A phenylalanine begins the chain of the target, an Ig-like domain-containing protein from Euteleosteomorpha, heading a hydrophobic loop that leads into a short helix.

Target sequence: FIFGTETLGRVPPSLTVLAPSSEELQQGKATVMCVANKGFPSDWRLSWKVDGRSSSGEESRSPGALQNDGHYSWSSTLRLPADQWEKVGSVTCEATQGSHTPLSETLMTDQCSQS

The starting design is a helical minibinder of 94 residues: SSAKLSEAEFVSRVKEVAKDSPEEAEEFVRVLINRAKRKKRQGKSKEHLLKELKVIERNLMKRGREKGVSEEEARRQVKAFREAYIQFLNNLYN

Structure prediction before any mutation:
């Protein structure tokens, strides 16, 4: 009655996308970070889209980290040269689990990073 | 706790708790069993699985509210499930 299999598989994480720091950009590099918090179970995966398309940048993923309350967190980075980053209009972090529809968080860049 | 349940006993116990939906309960339990076996093969401890259980219990209580199950009845079912799962994990990690 209460025992549906969806109770085993699904607490969607909260996603946050973090822009590169000014210091890193001055060094010619851009690291964009996605943090997924409070998700369940452990097999959520993060991926990236840049301007709606697969990225040419270097992606990394952490394995899920078990929190004390039984939820998981993940992170992912996308690394690009700073001159490529300055041409980007949007970056999207997607979180997927199983065959379910992904959830996403998009960072819209406003070109202000051109200093 | 020290009691143990075999896989078949765990399935049967939760089906009894579910009463009106034994096929759904069996599916739920078998997915959970397979996940627990996979986690053990990956080297996760029983304590790791007991932490995950906290989330599963919250989700079961939430589903109970969504399905119109009284809070008292949902707590009864979750408690019985928790006790059976712990006894199954005792057997799995023996």
């Amino acid at each position: 009655f209460i025992f549906g299999t969806e109770t085993l598989g699904r607490v969607p994480p909260s996603l946050t996308v973090l822009a590169p720091s000014s210091e890193e950009l001055q060094q010619g590099k851009a690291t964009v970070m996605c943090v997924a918090n409070k998700g369940f179970p452990s097999d959520w995966r993060l991926s990236w889209k840049v301007d709606g398309r697969s990225s040419s940048g270097e992606e990394s993923r952490s394995p899920g980290a078990l929190q004390n309350d039984g939820h998981y967190s993940w992170s992912s980075t996308l690394r690009l040269p700073a001159d490529q980053w300055e041409k980007v209009g949007s970056v999207t972090c997607e979180a997927t689990q199983g065959s379910h529809t992904p959830l996403s968080e998009t960072l819209m860049t406003d070109q202000c990073s051109q200093s | 706790s020290s009691a143990k349940l075999s896989e078949a006993e765990f399935v049967s116990r939760v089906k009894e708790v579910a009463k009106d939906s034994p096929e759904e309960a069996e599916e739920f339990v078998r997915v959970l069993i397979n996940r627990a076996k996979r986690k053990k093969r990956q080297g996760k401890s029983k304590e790791h699985l007991l932490k995950e259980l906290k989330v599963i219990e919250r989700n079961l209580m939430k589903r109970g509210r969504e399905k119109g199950v009284s809070e008292e009845e949902a707590r009864r079912q979750v408690k019985a499930f928790r006790e059976a799962y712990i006894q199954f994990l005792n057997n799995l990690y023996n």

All structures and outcomes here are computed, and none has been measured. Each trial edits the incumbent, the best binder so far. The starting design has no reliable placement on the target, so its contacts are unknown.

## Trial 1: positions 52, 55 and 59

Glu52→Phe, Val55→Ile and Asn59→Leu make the binder's third helix more hydrophobic. The variant comes out behind in the prediction. It too lacks a reliable placement, so no contact explains the loss.

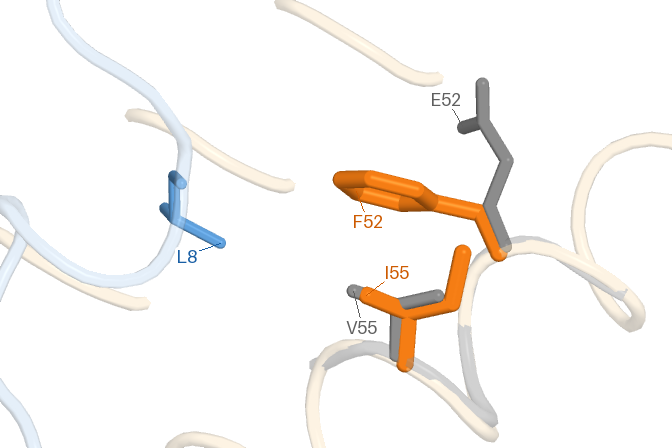
Glu52→Phe and Val55→Ile with target Leu8, showing old side chains in gray, new ones in orange and target residues in blue. These views use one predicted model apiece and draw its polar contacts as dashes; only those that persist from model to model count as bonds in the text.

## Trial 2: positions 18 and 34

Ala18→Gly removes a methyl group from a binder loop, and Asn34→Ala removes an amide from the second helix. Predicted affinity is essentially unchanged. Placement remains uncertain, and neither edit is kept.

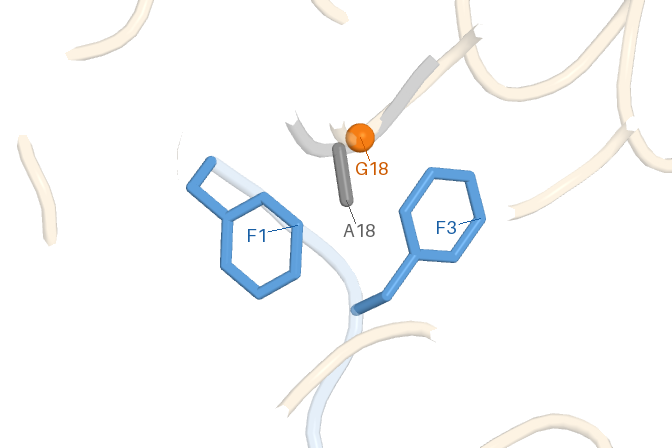
Ala18→Gly with target Phe1 and Phe3.

## Trial 3: positions 18, 35 and 60

Ala18→Trp, Arg35→Phe and Leu60→Tyr put aromatic rings in that loop and the second and third helices. The calculation disfavors the set. With no dependable interface, the cause cannot be traced.

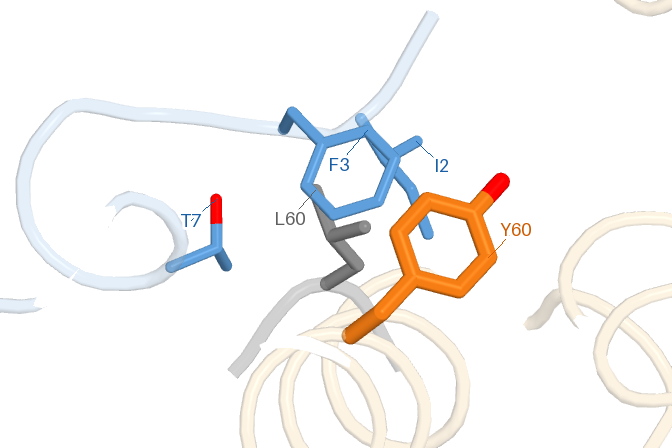
Leu60→Tyr with target Ile2, Phe3 and Thr7.

## Trial 4: positions 28, 55 and 63

Phe28→Leu takes a ring from the second helix, while Val55→Ile and Arg63→Tyr make the third less polar. Predicted affinity falls. The complex is too uncertain to show why.

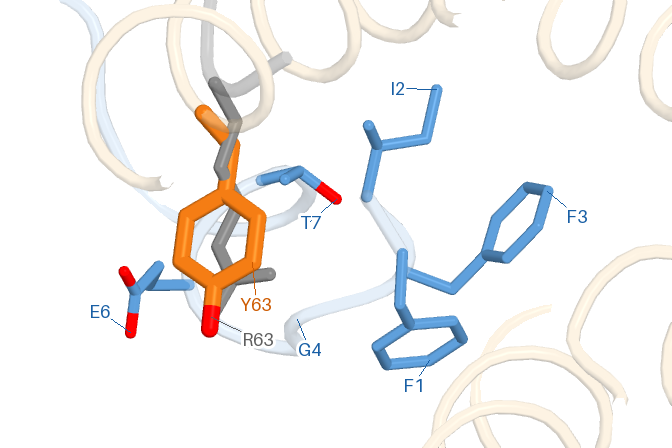
Arg63→Tyr with target residues including Ile2, Glu6 and Thr7.

## Trial 5: positions 27 and 69

Glu27→Leu removes a charge from the second helix, and Val69→Leu enlarges a residue in the loop after the third. Both together are predicted to be tolerated, without gain, and are dropped. Leu27 rests against target Thr5 and Leu69 against target Phe1, so identifiable contacts need not bring an advantage.

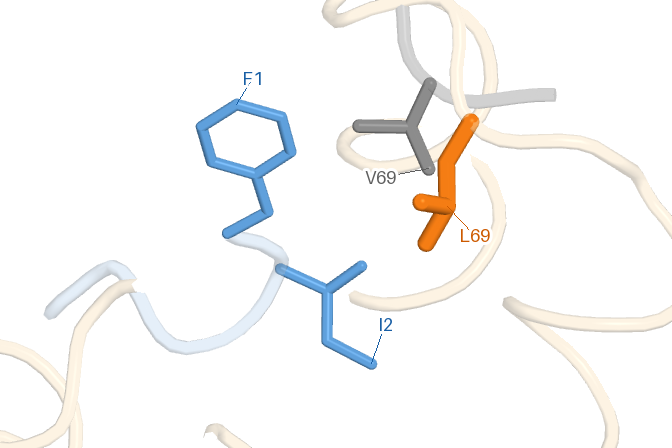
Val69→Leu with target Phe1 and Ile2.

## Trial 6: positions 35 and 56

Arg35→His shortens a basic side chain in the second helix, and Ile56→Phe adds a ring to the third. The prediction puts the variant about level with the incumbent, which stays. There are no trustworthy contacts to interpret.

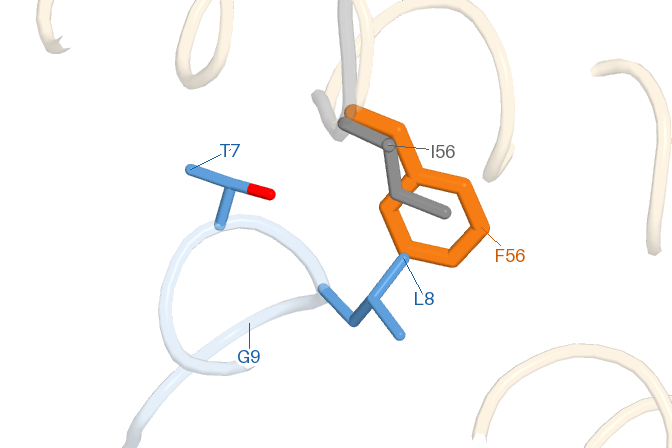
Ile56→Phe with target Thr7, Leu8 and Gly9.

## Trial 7: positions 17 and 63

Val17→Ile enlarges a first-helix residue, and Arg63→Val replaces a long cation with a short hydrophobic group. Predicted affinity hardly moves, and the edits are discarded. Ile17 meets target Phe3, and Val63 meets target Ile2 and Thr7, plausible pairings that yield no net benefit.

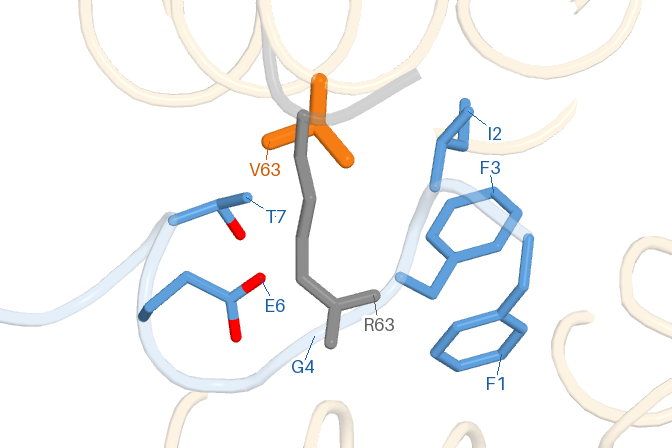
Arg63→Val with target residues including Ile2, Glu6 and Thr7.

## Trial 8: positions 52, 58 and 63

Glu52→Asp, Arg58→Lys and Arg63→Lys all preserve charge in the third helix. The calculation is indifferent, so the incumbent stands. Asp52 and Lys58 make no lasting target contact, while Lys63 lies against target Ile2, Glu6 and Thr7, forming a salt bridge with Glu6. The exchanges may be too conservative to matter.

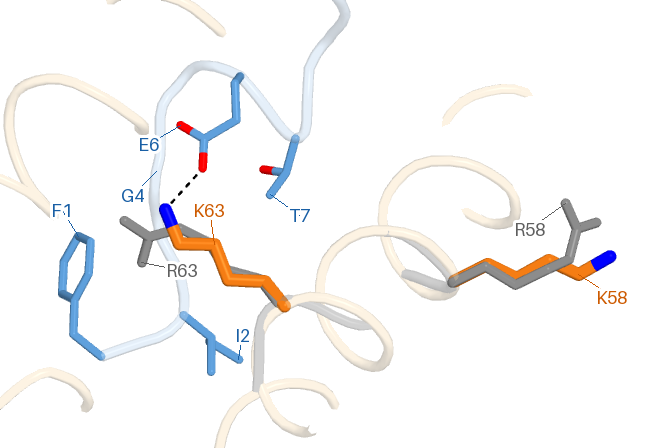
Arg63→Lys and Arg58→Lys with target residues including Ile2, Glu6 and Thr7.

## Trial 9: positions 31, 32 and 54

Val31→Tyr and Leu32→Thr bring hydroxyl groups into the second helix, alongside Lys54→His in the third. The combination is predicted to be damaging. No reliable interface emerges to supply a reason.

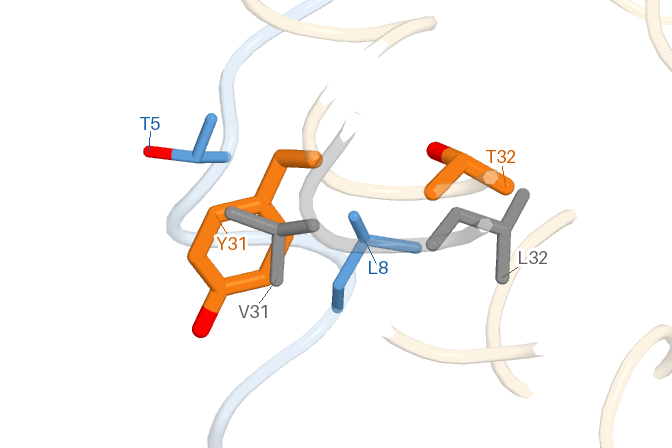
Val31→Tyr and Leu32→Thr with target Thr5 and Leu8.

## Trial 10: positions 51 and 77

Lys51→His and Gln77→Phe replace flexible polar side chains with rings in the third and fourth helices. Predicted affinity is lower. The binder's placement is again unresolved, leaving the loss unexplained.

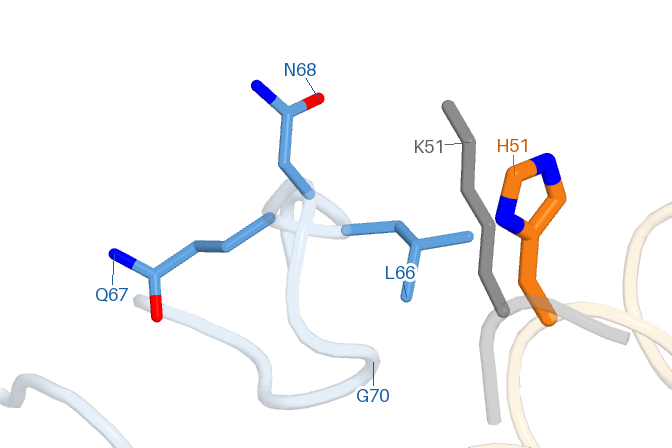
Lys51→His with target Leu66, Gln67, Asn68 and Gly70.

## Trial 11: positions 20 and 38

Asp20→Glu lengthens an acidic loop residue, and Arg38→Ala truncates a cation in the second helix. The variant comes out far ahead in the prediction and becomes the incumbent. It now has a defined placement, yet Glu20 only grazes target Phe1, and Ala38 only brushes target Asn68 and Asp69. Removing the bulky arginine may let the helix settle against the target, although neither edit is tested alone.

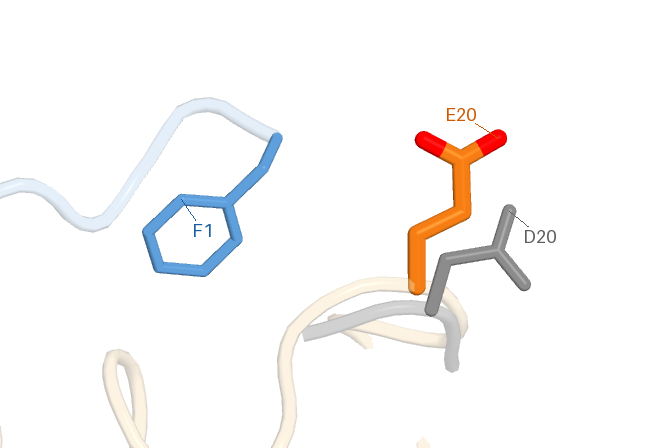
Asp20→Glu with target Phe1.

## Trial 12: positions 26, 38 and 60

Glu26→Asp shortens a residue with no stable target contact, Ala38→Arg restores the arginine near target Asn68 and Asp69, and Leu60→Met replaces a leucine lying against target Ile2 and Phe3. Predicted affinity falls steeply.

Met60 keeps those partners and adds target Thr7, while Asp26 and Arg38 hold no steady contact. The binder shifts: its Leu32 and Arg35 gain packing against target Leu8, and its Lys39 hydrogen-bonds to target Ser42. However, binder Glu27 loses its hydrogen bonds to target Ser42 and Tyr72, and binder Val31 leaves target Phe40. This fits the idea that Arg38 disturbs the seating of the helix, though the other edits may contribute.

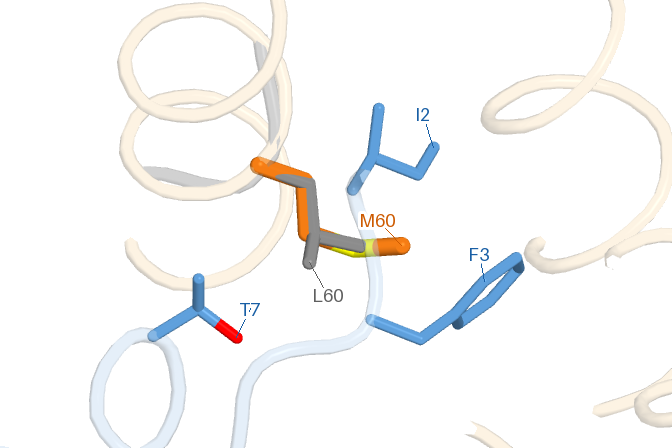
Leu60→Met with target Ile2, Phe3 and Thr7.

## Trial 13: positions 21, 28 and 35

The edits are Ser21→Leu, Phe28→Asn and Arg35→Thr. In the incumbent, Ser21 touches target Phe1, Phe28 sits among target Phe3, Thr5 and Leu8, and Arg35 hydrogen-bonds to the backbone of target Leu8 and Gly70. The calculation strongly disfavors the variant, which can no longer be placed reliably. Asparagine probably cannot replace the ring's hydrophobic packing, and threonine is likely too short to bridge those backbone groups.

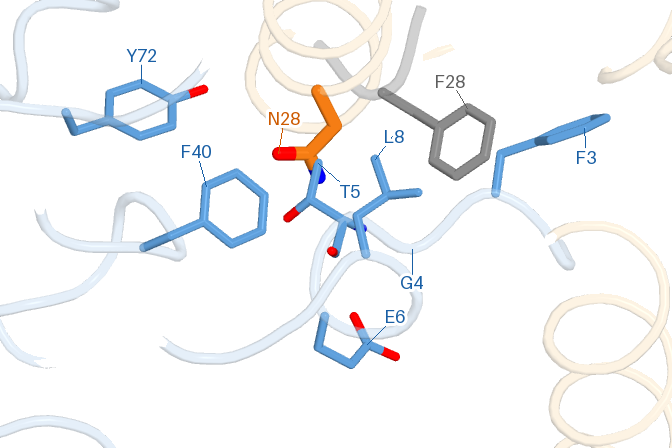
Phe28→Asn with target residues including Phe3, Thr5 and Leu8.

## Trial 14: positions 14, 18 and 69

Val14→Met in the first helix and Ala18→Gly in the following loop alter residues touching target Phe3, while Val69→Met alters one touching target Ile2. Predicted affinity is higher, and all three edits are carried forward.

The methionines keep the valines' partners, and Gly18 only skims target Phe1 and Phe3. Binder Leu32 and Leu60 gain contacts with target Leu8 and Thr7, respectively, while binder Ala25 leaves target Phe3 and binder Gln77 leaves target Ile2. Longer, flexible side chains may fit the target's hydrophobic loop better, but no single edit can be credited.

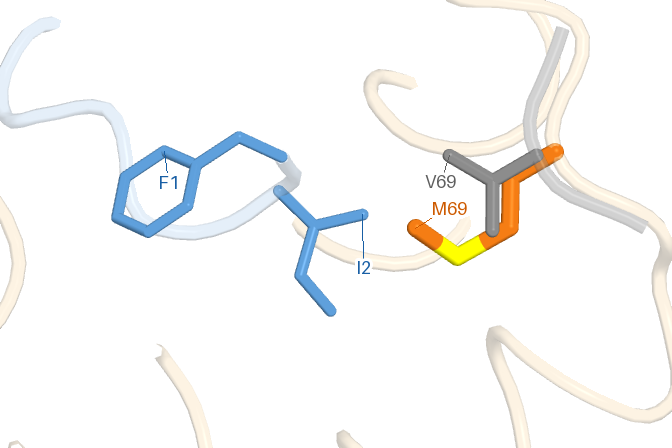
Val69→Met with target Phe1 and Ile2.

## Trial 15: positions 60, 64 and 69

Leu60→Arg, Gly64→Leu and Met69→Ile cluster around target Ile2, which Leu60 and Met69 contact and Gly64 scarcely reaches. Leu60 also meets target Phe3 and Thr7. The set is predicted to be severely damaging, and the defined placement is lost. Arginine probably brings a charge into hydrophobic surroundings, and leucine may crowd the space that glycine leaves open.

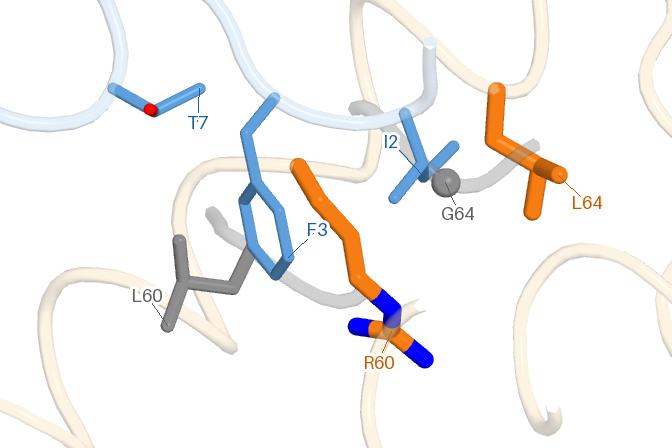
Leu60→Arg and Gly64→Leu with target Ile2, Phe3 and Thr7.

## Trial 16: positions 21 and 28

Ser21→Val changes the loop residue beside target Phe1, and Phe28→Trp enlarges the ring among target Phe3, Thr5 and Leu8. The variant comes out far behind in the prediction.

Both positions keep their partners, and Trp28 adds hydrogen bonds to target Thr7 and the backbone of target Gly4. Binder Val31, Arg35 and Ala38 also gain packing, so the contacts do not explain the loss. The larger ring may fit with strain, or valine may suit the loop poorly.

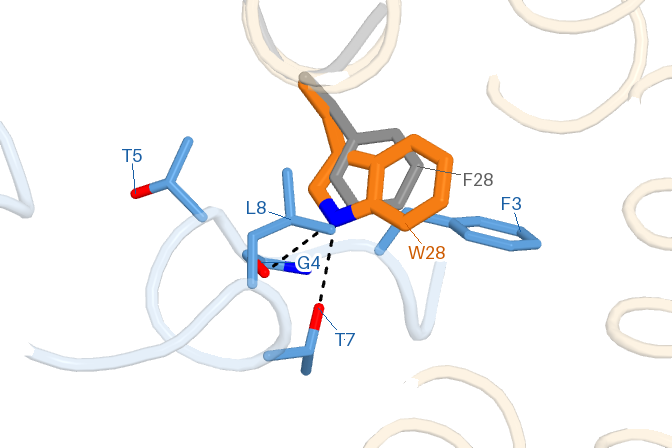
Phe28→Trp with target Phe3, Gly4, Thr5, Thr7 and Leu8.

## Trial 17: positions 41 and 60

Arg41→Leu replaces a second-helix residue that grazes target Asn68, and Leu60→Phe enlarges the one against target Ile2, Phe3 and Thr7. Predicted affinity is much lower.

Leu41 has no lasting contact, and Phe60 retains the leucine's partners. Binder Phe28, Val31 and Arg35 gain packing, but binder Val17, Ser21 and Glu27 lose theirs with target Phe3, Phe1 and Thr5, respectively. The ring may push the target's loop out of position, although the lost charge could also matter.

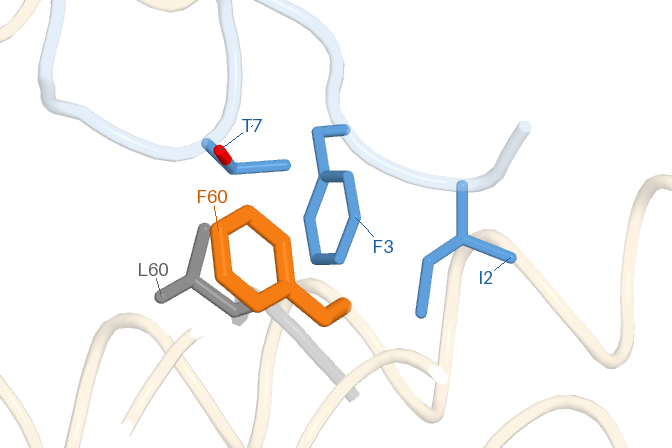
Leu60→Phe with target Ile2, Phe3 and Thr7.

## The resulting design

The best design overall is that of trial 14, which carries Val14→Met, Ala18→Gly, Asp20→Glu, Arg38→Ala and Val69→Met. Its predicted affinity is far higher than that of the start, and its interface is modelled with confidence.

Final sequence: SSAKLSEAEFVSRMKEVGKESPEEAEEFVRVLINRAKAKKRQGKSKEHLLKELKVIERNLMKRGREKGMSEEEARRQVKAFREAYIQFLNNLYN

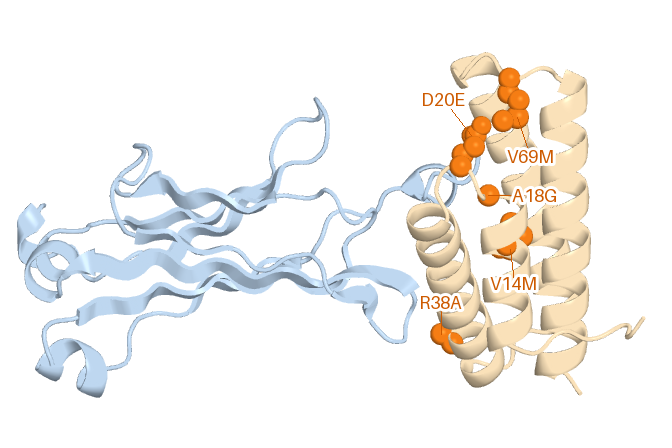
The final complex, with the target in pale blue, the binder in pale orange and side chains that differ from the start as orange spheres.

The predictions favor a binder that surrounds the target's N-terminal segment with hydrophobic side chains. Binder Met14, Val17, Phe28, Leu60 and Phe81 gather around target Phe3, binder Leu60 and Met69 hold target Ile2, and binder Phe28, Val31, Leu32 and Ile56 cover target Leu8.

Polar side chains complete the modelled interface. Binder Glu27 hydrogen-bonds to target Ser42 and Tyr72, binder Asn34 and Arg35 to the target backbone, and binder Arg63 forms a salt bridge with target Glu6.

Because every trial combines edits, preferences at single positions remain inferences. The calculations favor a small residue at binder position 38, phenylalanine at 28, leucine at 60 and flexible hydrophobic residues at 14 and 69. They disfavor variants that restore Arg38, place a charge at 60, or put a small polar residue at 28. Added bulk at 28 or 60 also appears best avoided, even where it creates new contacts.